# Nanobody design against a DUF7660 protein

The target was a DUF7660 domain-containing protein from Streptomycetaceae. Its binding site was a largely helical surface of aromatic and aliphatic side chains, bordered by loops carrying charged residues.

Target sequence: MEERRTSEGGARYFQSISPTPDDEVRSRDELVSFVEGLREDYLRRGHEWENQTLDSFLEALAAWVHASPGWYQNFGKEPPESGDWTFLARALQAATVYE

Starting nanobody: QVQLQESGGGLVQAGGSLRLSCAASGNIRRIVATGWYRQAPGKERELVAGIAIGVGTGYADSVKGRFTISRDNAKNTVYLQMNSLKPEDTAVYYCAVSQTGRSSDELEFDYWGQGTQVTVSS

In silico complex, binder last:
């Protein structure tokens, strides 16, 4: 179990915790690379993730996917209607911090 | 507990370009979204561009293709590159961040910058 309380090390954005949200993931191989990058981020900076346990991560993933249409609409976008590599990658990224 | 400082505004001729910066400092863990808003005289504040974990980037229809939002994580700074500027882009531009991300139906921004003026002359 990793301690979630860390002192603020200055101004940090998403990328101190996970890959940037503006990258697209357009293929199976790109998804593999994204997930490998997410794993490496966890190994280096997982103590900075809000959701540091499998239990909390899965809970956050489900919650974010459920809420995602509102997030997309706020940014002038529509969520995909069917399976989408980019959507999955972004959902995994959101699950690191979503409550 | 988050301080945001916008910069890069100014006077520019129509067709020109500006790059706005939003530098964040303070207790800024768990920033999940950053948005650029603008408010023209006599008008309501509107979101023109945003970047959010889980969604990527988004743009208002009036600026798509002309404005680009980006991040420099090493500097904890978000940029708005504004190209092909028009007189109707004249406004005070505000940077805002969300740390909670709890409301899925409406994005709530917790902290706001003071704004930077952009004036586009014809």
């Amino acid at each position: 179990m990793e301690e979630r309380r860390t002192s603020e090390g200055g101004a940090r954005y998403f990328q101190s915790i996970s890959p940037t949200p503006d990258d697209e993931v357009r293929s199976r191989d790109e998804l593999v690379s994204f997930v490998e990058g997410l794993r490496e981020d966890y190994l280096r900076r997982g103590h900075e993730w809000e959701n540091q346990t499998l239990d909390s991560f899965l809970e956050a993933l489900a919650a974010w996917v459920h809420a995602s249409p509102g997030w997309y609409q706020n940014f002038g976008k529509e969520p995909p209607e069917s399976g989408d590599w980019t959507f999955l990658a972004r959902a995994l990224q959101a699950a690191t911090v979503y409550e | 507990q988050v301080q945001l400082q916008e910069s890069g505004g100014g006077l520019v001729q129509a067709g020109g370009s500006l790059r706005l910066s939003c530098a964040a400092s303070g207790n800024i863990r768990r920033i999940v979204a950053t948005g650029w808003y603008r408010q023209a005289p006599g008008k309501e504040r509107e979101l023109v561009a945003g970047i959010a974990i889980g969604v990527g980037t988004g743009y208002a229809d009036s600026v798509k293709g002309r404005f680009t939002i980006s991040r420099d994580n090493a500097k904890n700074t978000v940029y708005l590159q504004m190209n092909s500027l028009k007189p109707e882009d004249t406004a005070v531009y505000y940077c805002a961040v969300s740390q909670t991300g709890r409301s899925s139906d409406e994005l709530e921004f917790d902290y706001w910058g003071q704004g930077t003026q952009v004036t586009v002359s014809s």

Numbering is sequential along each chain, with no antibody scheme. Every structure and binding outcome here was predicted, and none was measured.

Initially, the binder's CDR2 lay against target Trp71, Tyr72, Phe75 and Val97, while CDR3 rested on Trp71, Asn74 and Phe75.

## Round 1

Glutamate 106 to arginine, in CDR3, was predicted to bind better. The glutamate had grazed target Asn74, and the arginine only brushed Gly70 and Asn74, although binder Arg30 gained packing against target Val97. These light contacts hardly explained the gain. The variant became the working design.

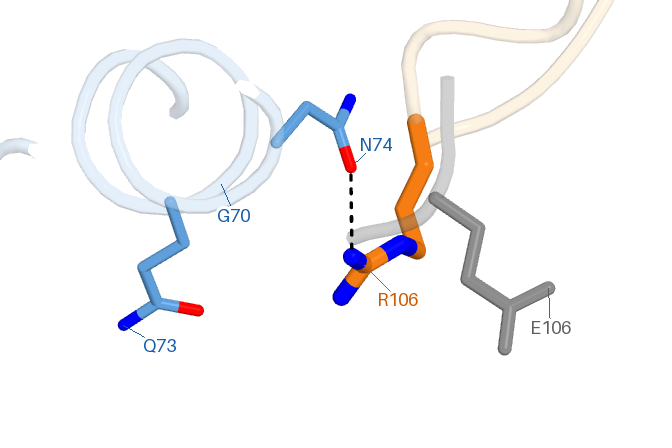
Glutamate 106 (old, gray) to arginine (new, orange), with target Gly70, Gln73 and Asn74 in blue. These views use one predicted model apiece and draw its polar contacts as dashes; the discussion ignores those that don't recur across predictions.

## Round 2

Isoleucine 28 to threonine, isoleucine 53 to valine and glycine 101 to aspartate together gave a large predicted loss. Binder Ile53 had packed against target Phe14, Gln93 and Ala94, while the other two made only glancing contacts. The variant could not be placed reliably, and no single substitution could be blamed.

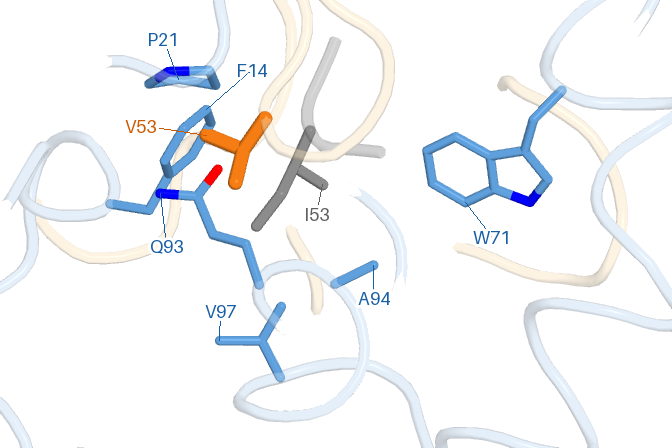
Isoleucine 53 to valine, overlaid on the earlier pose, with target Phe14, Gln93 and Ala94.

## Round 3

The predicted effect of isoleucine 53 to leucine, glycine 54 to phenylalanine and glycine 56 to alanine was a steep reduction in binding. No dependable pose emerged. Binder Gly54 had formed a backbone hydrogen bond to target Tyr72, so added bulk may have crowded this close-fitting stretch of CDR2.

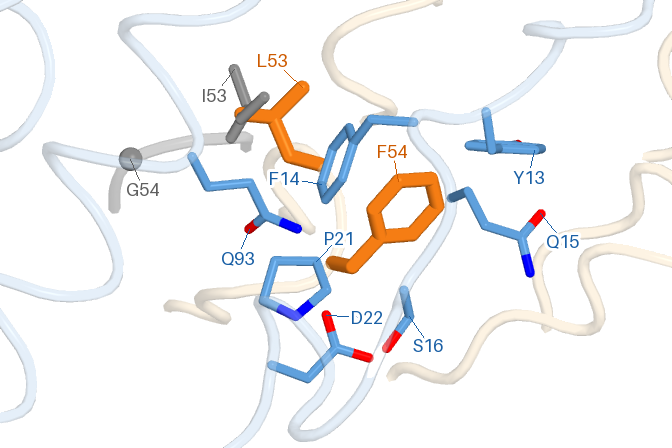
Glycine 54 to phenylalanine and isoleucine 53 to leucine, overlaid on the earlier pose, with target Phe14, Pro21 and Gln93.

## Round 4

For glycine 58 to proline, the modelled verdict was strongly unfavorable. This CDR2 glycine had only skimmed target Phe75 and Lys77. Proline restricts the backbone and removes its amide hydrogen, which may explain why the model found no convincing complex.

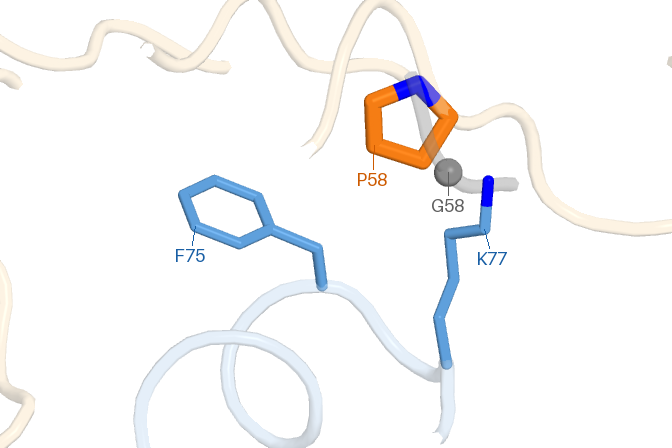
Glycine 58 to proline, with target Phe75 and Lys77.

## Round 5

Applied together, glycine 50 to histidine, glycine 58 to tyrosine and arginine 106 to phenylalanine heavily disfavored predicted binding. Both binder glycines had lain near target Phe75, possibly with little room for rings. The pose became uncertain, and the individual effects were inseparable.

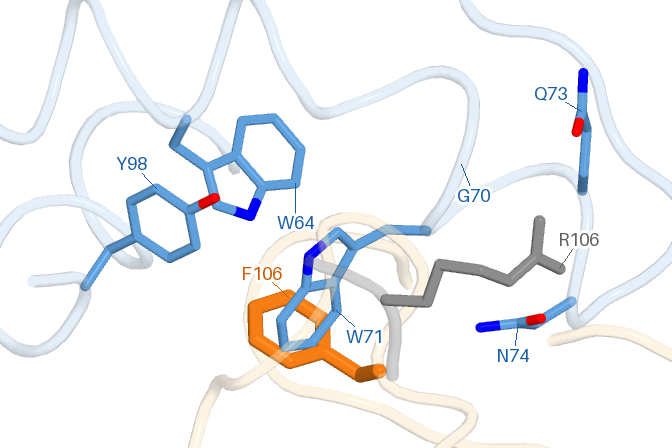
Arginine 106 to phenylalanine, overlaid on the earlier pose, with target Gly70, Trp71 and Asn74.

## Round 6

The glycine 56 to aspartate variant lost much of its predicted affinity. The glycine had lightly touched target Pro21, Phe75, Lys77 and Arg90. Despite the positive charges nearby, the aspartate yielded no trustworthy pose, perhaps because a carboxylate there would shed water without pairing well.

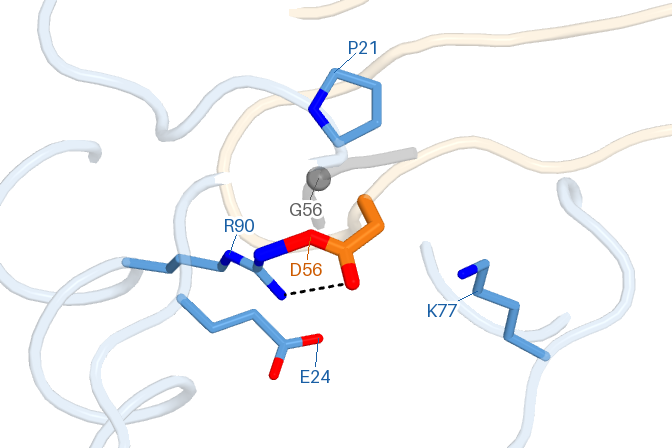
Glycine 56 to aspartate, with target Pro21, Lys77 and Arg90.

## Round 7

Glycine 101 to aspartate, alone this time, was predicted to bind worse. The CDR3 glycine had grazed target Trp71 and Tyr98, and the variant's placement was unreliable. A negative charge probably suited neither those rings nor the target's nearby Glu99.

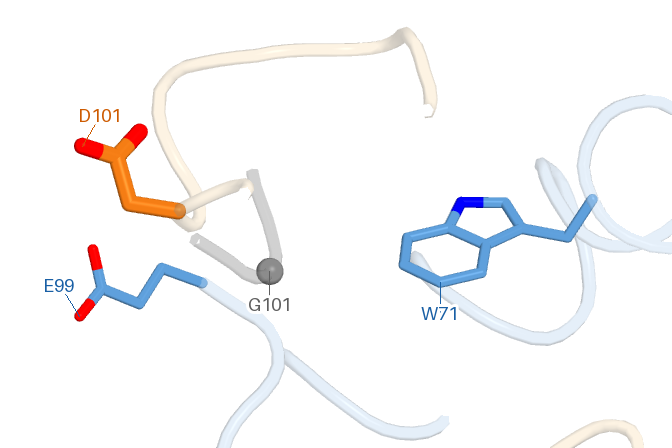
Glycine 101 to aspartate, overlaid on the earlier pose, with target Trp71 and Glu99.

## Round 8

Glycine 54 to phenylalanine by itself produced a large computed loss and no credible pose. The glycine's backbone bond to target Tyr72 suggested an approach too close for a ring. This substitution could have been enough to account for round 3.

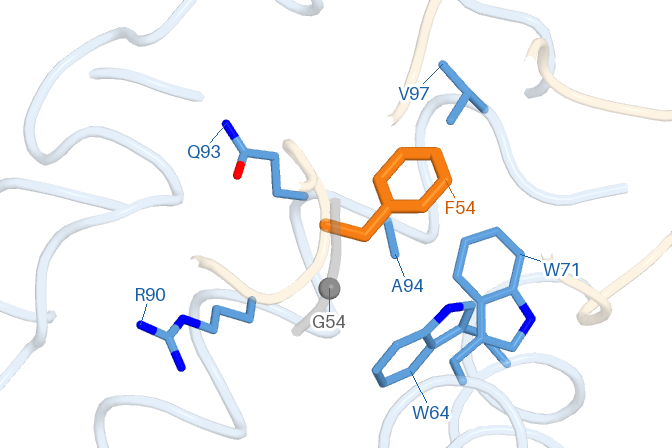
Glycine 54 to phenylalanine, overlaid on the earlier pose, with target Trp71, Arg90 and Ala94.

## Round 9

The modelled effect of glycine 50 to glutamate was a sharp reduction in binding. The glycine had sat at the edge of target Phe75, and the variant did not dock convincingly. As with the histidine in round 5, a larger polar side chain may have fitted poorly beside that ring.

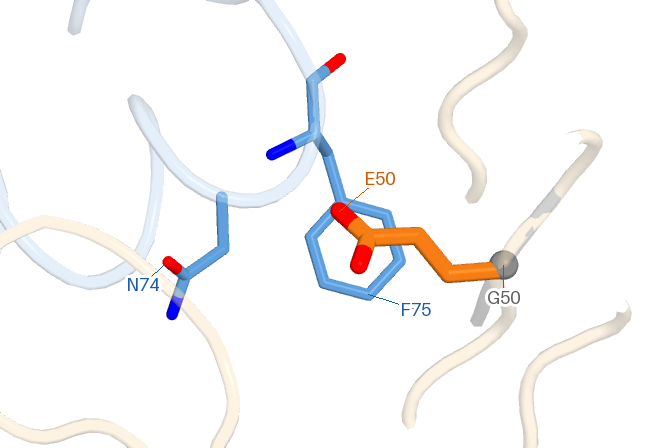
Glycine 50 to glutamate, overlaid on the earlier pose, with target Asn74 and Phe75.

## Round 10

For arginine 102 to tryptophan, the predicted verdict was highly unfavorable. The CDR3 arginine had packed against target Glu99 and hydrogen-bonded to its backbone. The variant had no reliable pose, plausibly because a rigid, neutral ring could not replace a flexible, positive side chain beside an acidic residue.

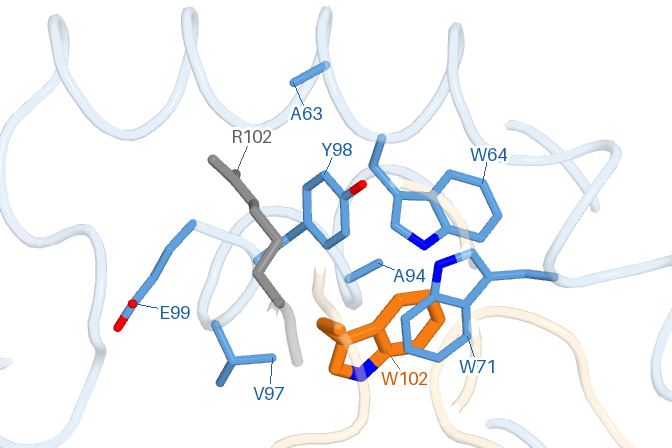
Arginine 102 to tryptophan, overlaid on the earlier pose, with target Val97, Tyr98 and Glu99.

## Round 11

Applied together, isoleucine 51 to asparagine, glycine 101 to leucine and leucine 107 to isoleucine favored predicted binding. Binder Ile51 had only brushed target Phe75, whereas the asparagine packed against Pro21 and hydrogen-bonded to Asp22. Binder Leu101 reached target Trp64, Trp71, Ala94, Val97 and Tyr98, a hydrophobic pocket that glycine had left empty, and made a backbone hydrogen bond with Glu99. Binder Ile107 kept the packing on target Trp71, Asn74 and Phe75 but lost a backbone bond to Asn74.

The pose shifted, breaking the salt bridge from binder Arg30 to target Glu50 and the packing against target Tyr13 and Phe14. No substitution could take sole credit, and all three entered the working design.

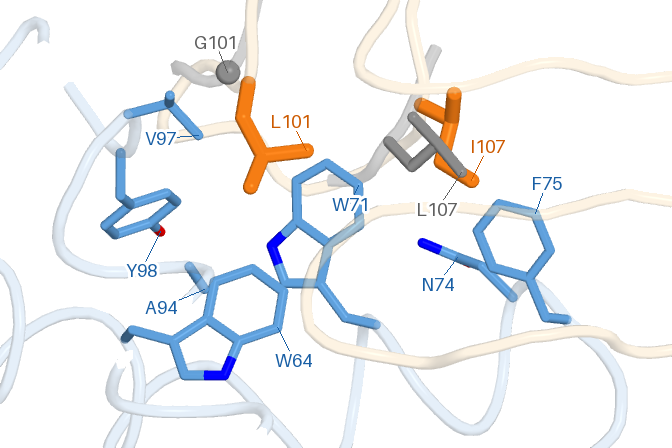
Glycine 101 to leucine and leucine 107 to isoleucine, with target Trp64, Trp71, Phe75 and Tyr98.

## Round 12

The threonine 100 to arginine variant kept about the same predicted affinity. The threonine had grazed target Glu99, while the arginine packed against it and formed a salt bridge. Binder Ser103 also gained a hydrogen bond to that glutamate's backbone. The cost of shedding water may have offset these interactions, and the substitution was not kept.

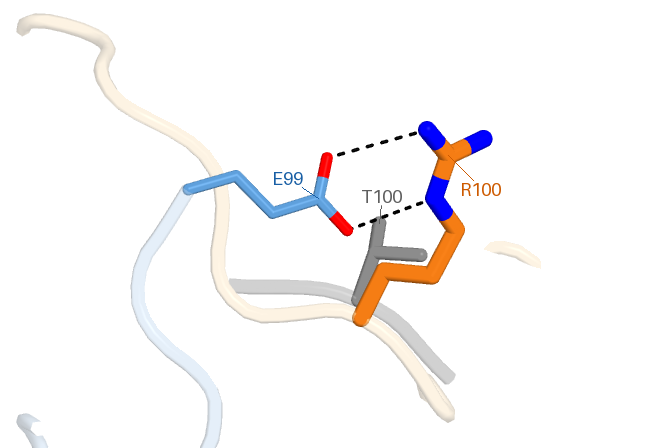
Threonine 100 to arginine, with target Glu99.

## Round 13

Glycine 56 to asparagine, threonine 57 to glutamine and serine 103 to alanine were together predicted to bind far worse, with no secure pose. Binder Thr57 had hydrogen-bonded to target Asp22 and Lys77, whereas the other two made only slight contacts. A longer side chain may have upset those bonds, but its effect was not isolated.

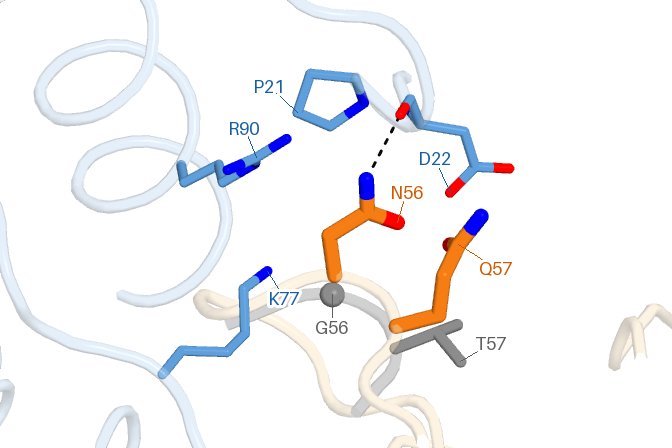
Glycine 56 to asparagine and threonine 57 to glutamine, with target Asp22, Lys77 and Arg90.

## Round 14

Valine 32 to tryptophan, valine 55 to glutamate and threonine 57 to glutamate gave a large modelled loss and an uncertain pose. Binder Val32 had rested on target Val97, and binder Val55 among target Trp64, Trp71, Tyr72 and Phe75. Burying a charge among those rings, or placing one beside target Asp22, could each have contributed.

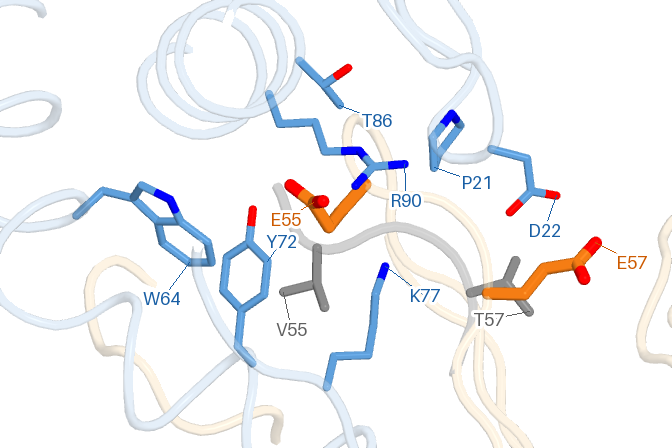
Valine 55 and threonine 57 to glutamate, overlaid on the earlier pose, with target Asp22, Trp64 and Tyr72.

## Round 15

The predicted effect of serine 103 to glycine was an improvement. The serine had skimmed target Tyr98 and Glu99, while the glycine made a backbone hydrogen bond to Tyr98, perhaps because CDR3 could bend more freely. Binder Arg30 gained salt bridges to target Asp41 and Glu48, though it also approached the like-charged Arg45. The glycine joined the working design.

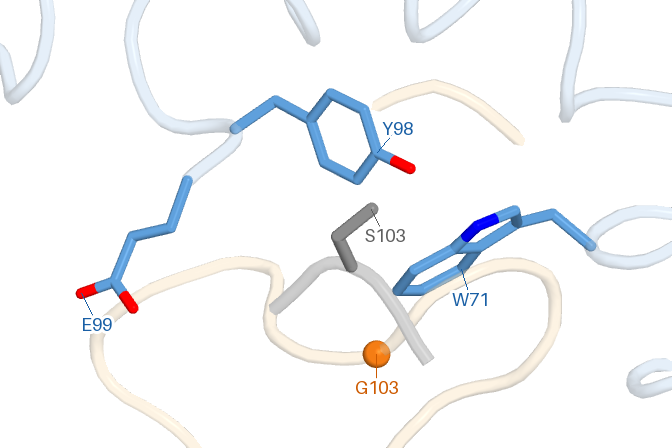
Serine 103 to glycine, with target Trp71, Tyr98 and Glu99.

## Round 16

For glycine 56 to proline, the computed verdict was favorable. The glycine had only grazed target Lys77 and Arg90, but the proline packed against Tyr72 and Arg90. Unlike the residues tried there earlier, its ring may have both stiffened CDR2 and filled the gap.

The pose shifted, adding packing against target Gly70, Val97 and Glu99. Binder Arg30, Ala52 and Val55 lost contacts with target Glu48, Phe75 and Trp64, respectively. The proline was carried forward.

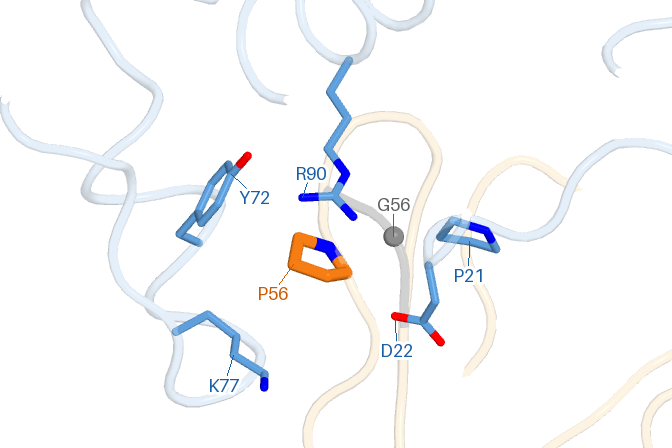
Glycine 56 to proline, with target Tyr72, Lys77 and Arg90.

## Round 17

Applied together, valine 32 to leucine, threonine 34 to valine and threonine 100 to arginine favored modelled binding. In CDR1, Leu32 kept the packing against target Val97, which binder Arg30 lost, and binder Val34 still only brushed target Phe75. Binder Arg100 replaced packing on target Glu99 with a salt bridge. That substitution had been neutral in an earlier background, so the source of the gain was unclear. All three were kept.

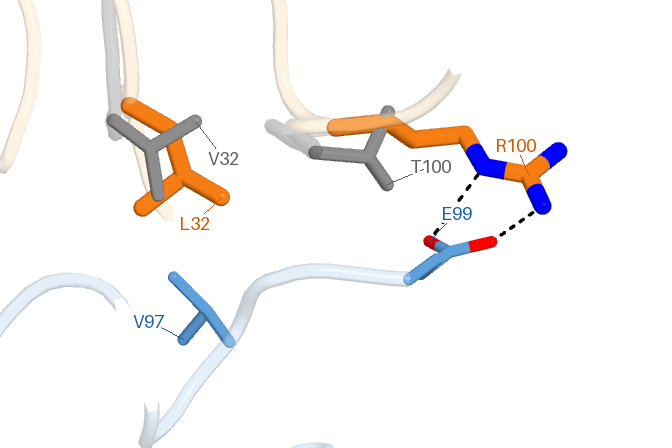
Valine 32 to leucine and threonine 100 to arginine, with target Val97 and Glu99.

## Round 18

The asparagine 51 to tyrosine variant lost predicted affinity. The larger side chain packed against target Pro19 instead of Pro21. Packing was gained at target Trp64 and rearranged around Phe75, but binder Thr57 lost its hydrogen bonds to target Asp22, which probably mattered more. The asparagine stayed.

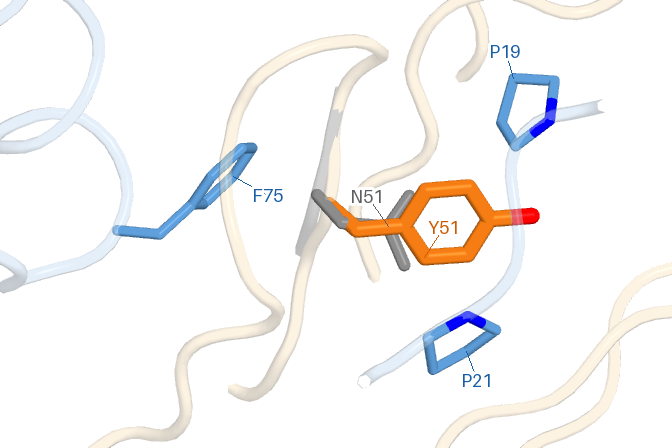
Asparagine 51 to tyrosine, with target Pro19, Pro21 and Phe75.

## What the predictions favored

The best design came from round 17. It had a confidently modelled interface and was predicted to bind far better than the starting nanobody.

Final sequence: QVQLQESGGGLVQAGGSLRLSCAASGNIRRILAVGWYRQAPGKERELVAGNAIGVPTGYADSVKGRFTISRDNAKNTVYLQMNSLKPEDTAVYYCAVSQRLRGSDRIEFDYWGQGTQVTVSS

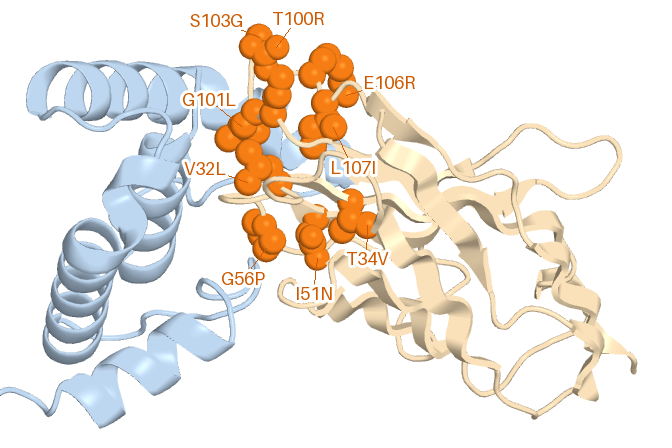
The final complex, with the target in pale blue, the binder in pale orange and side chains differing from the start as orange spheres.

The predictions favored aliphatic side chains at binder positions 32, 53, 55, 101 and 107, covering the target's hydrophobic surface around Trp71, Phe75, Val97 and Tyr98. In CDR2, they favored proline at 56 against target Tyr72 and Arg90, asparagine over tyrosine at 51, and threonine at 57 bonding to target Asp22. In CDR3, they favored arginine at 102 beside target Glu99, glycine at 103 for a backbone bond to target Tyr98, and arginine over glutamate at 106.

They disfavored replacing binder glycines 50, 54 and 58 with the larger residues tried, putting aspartate at 56 or 101, and putting tryptophan at 102.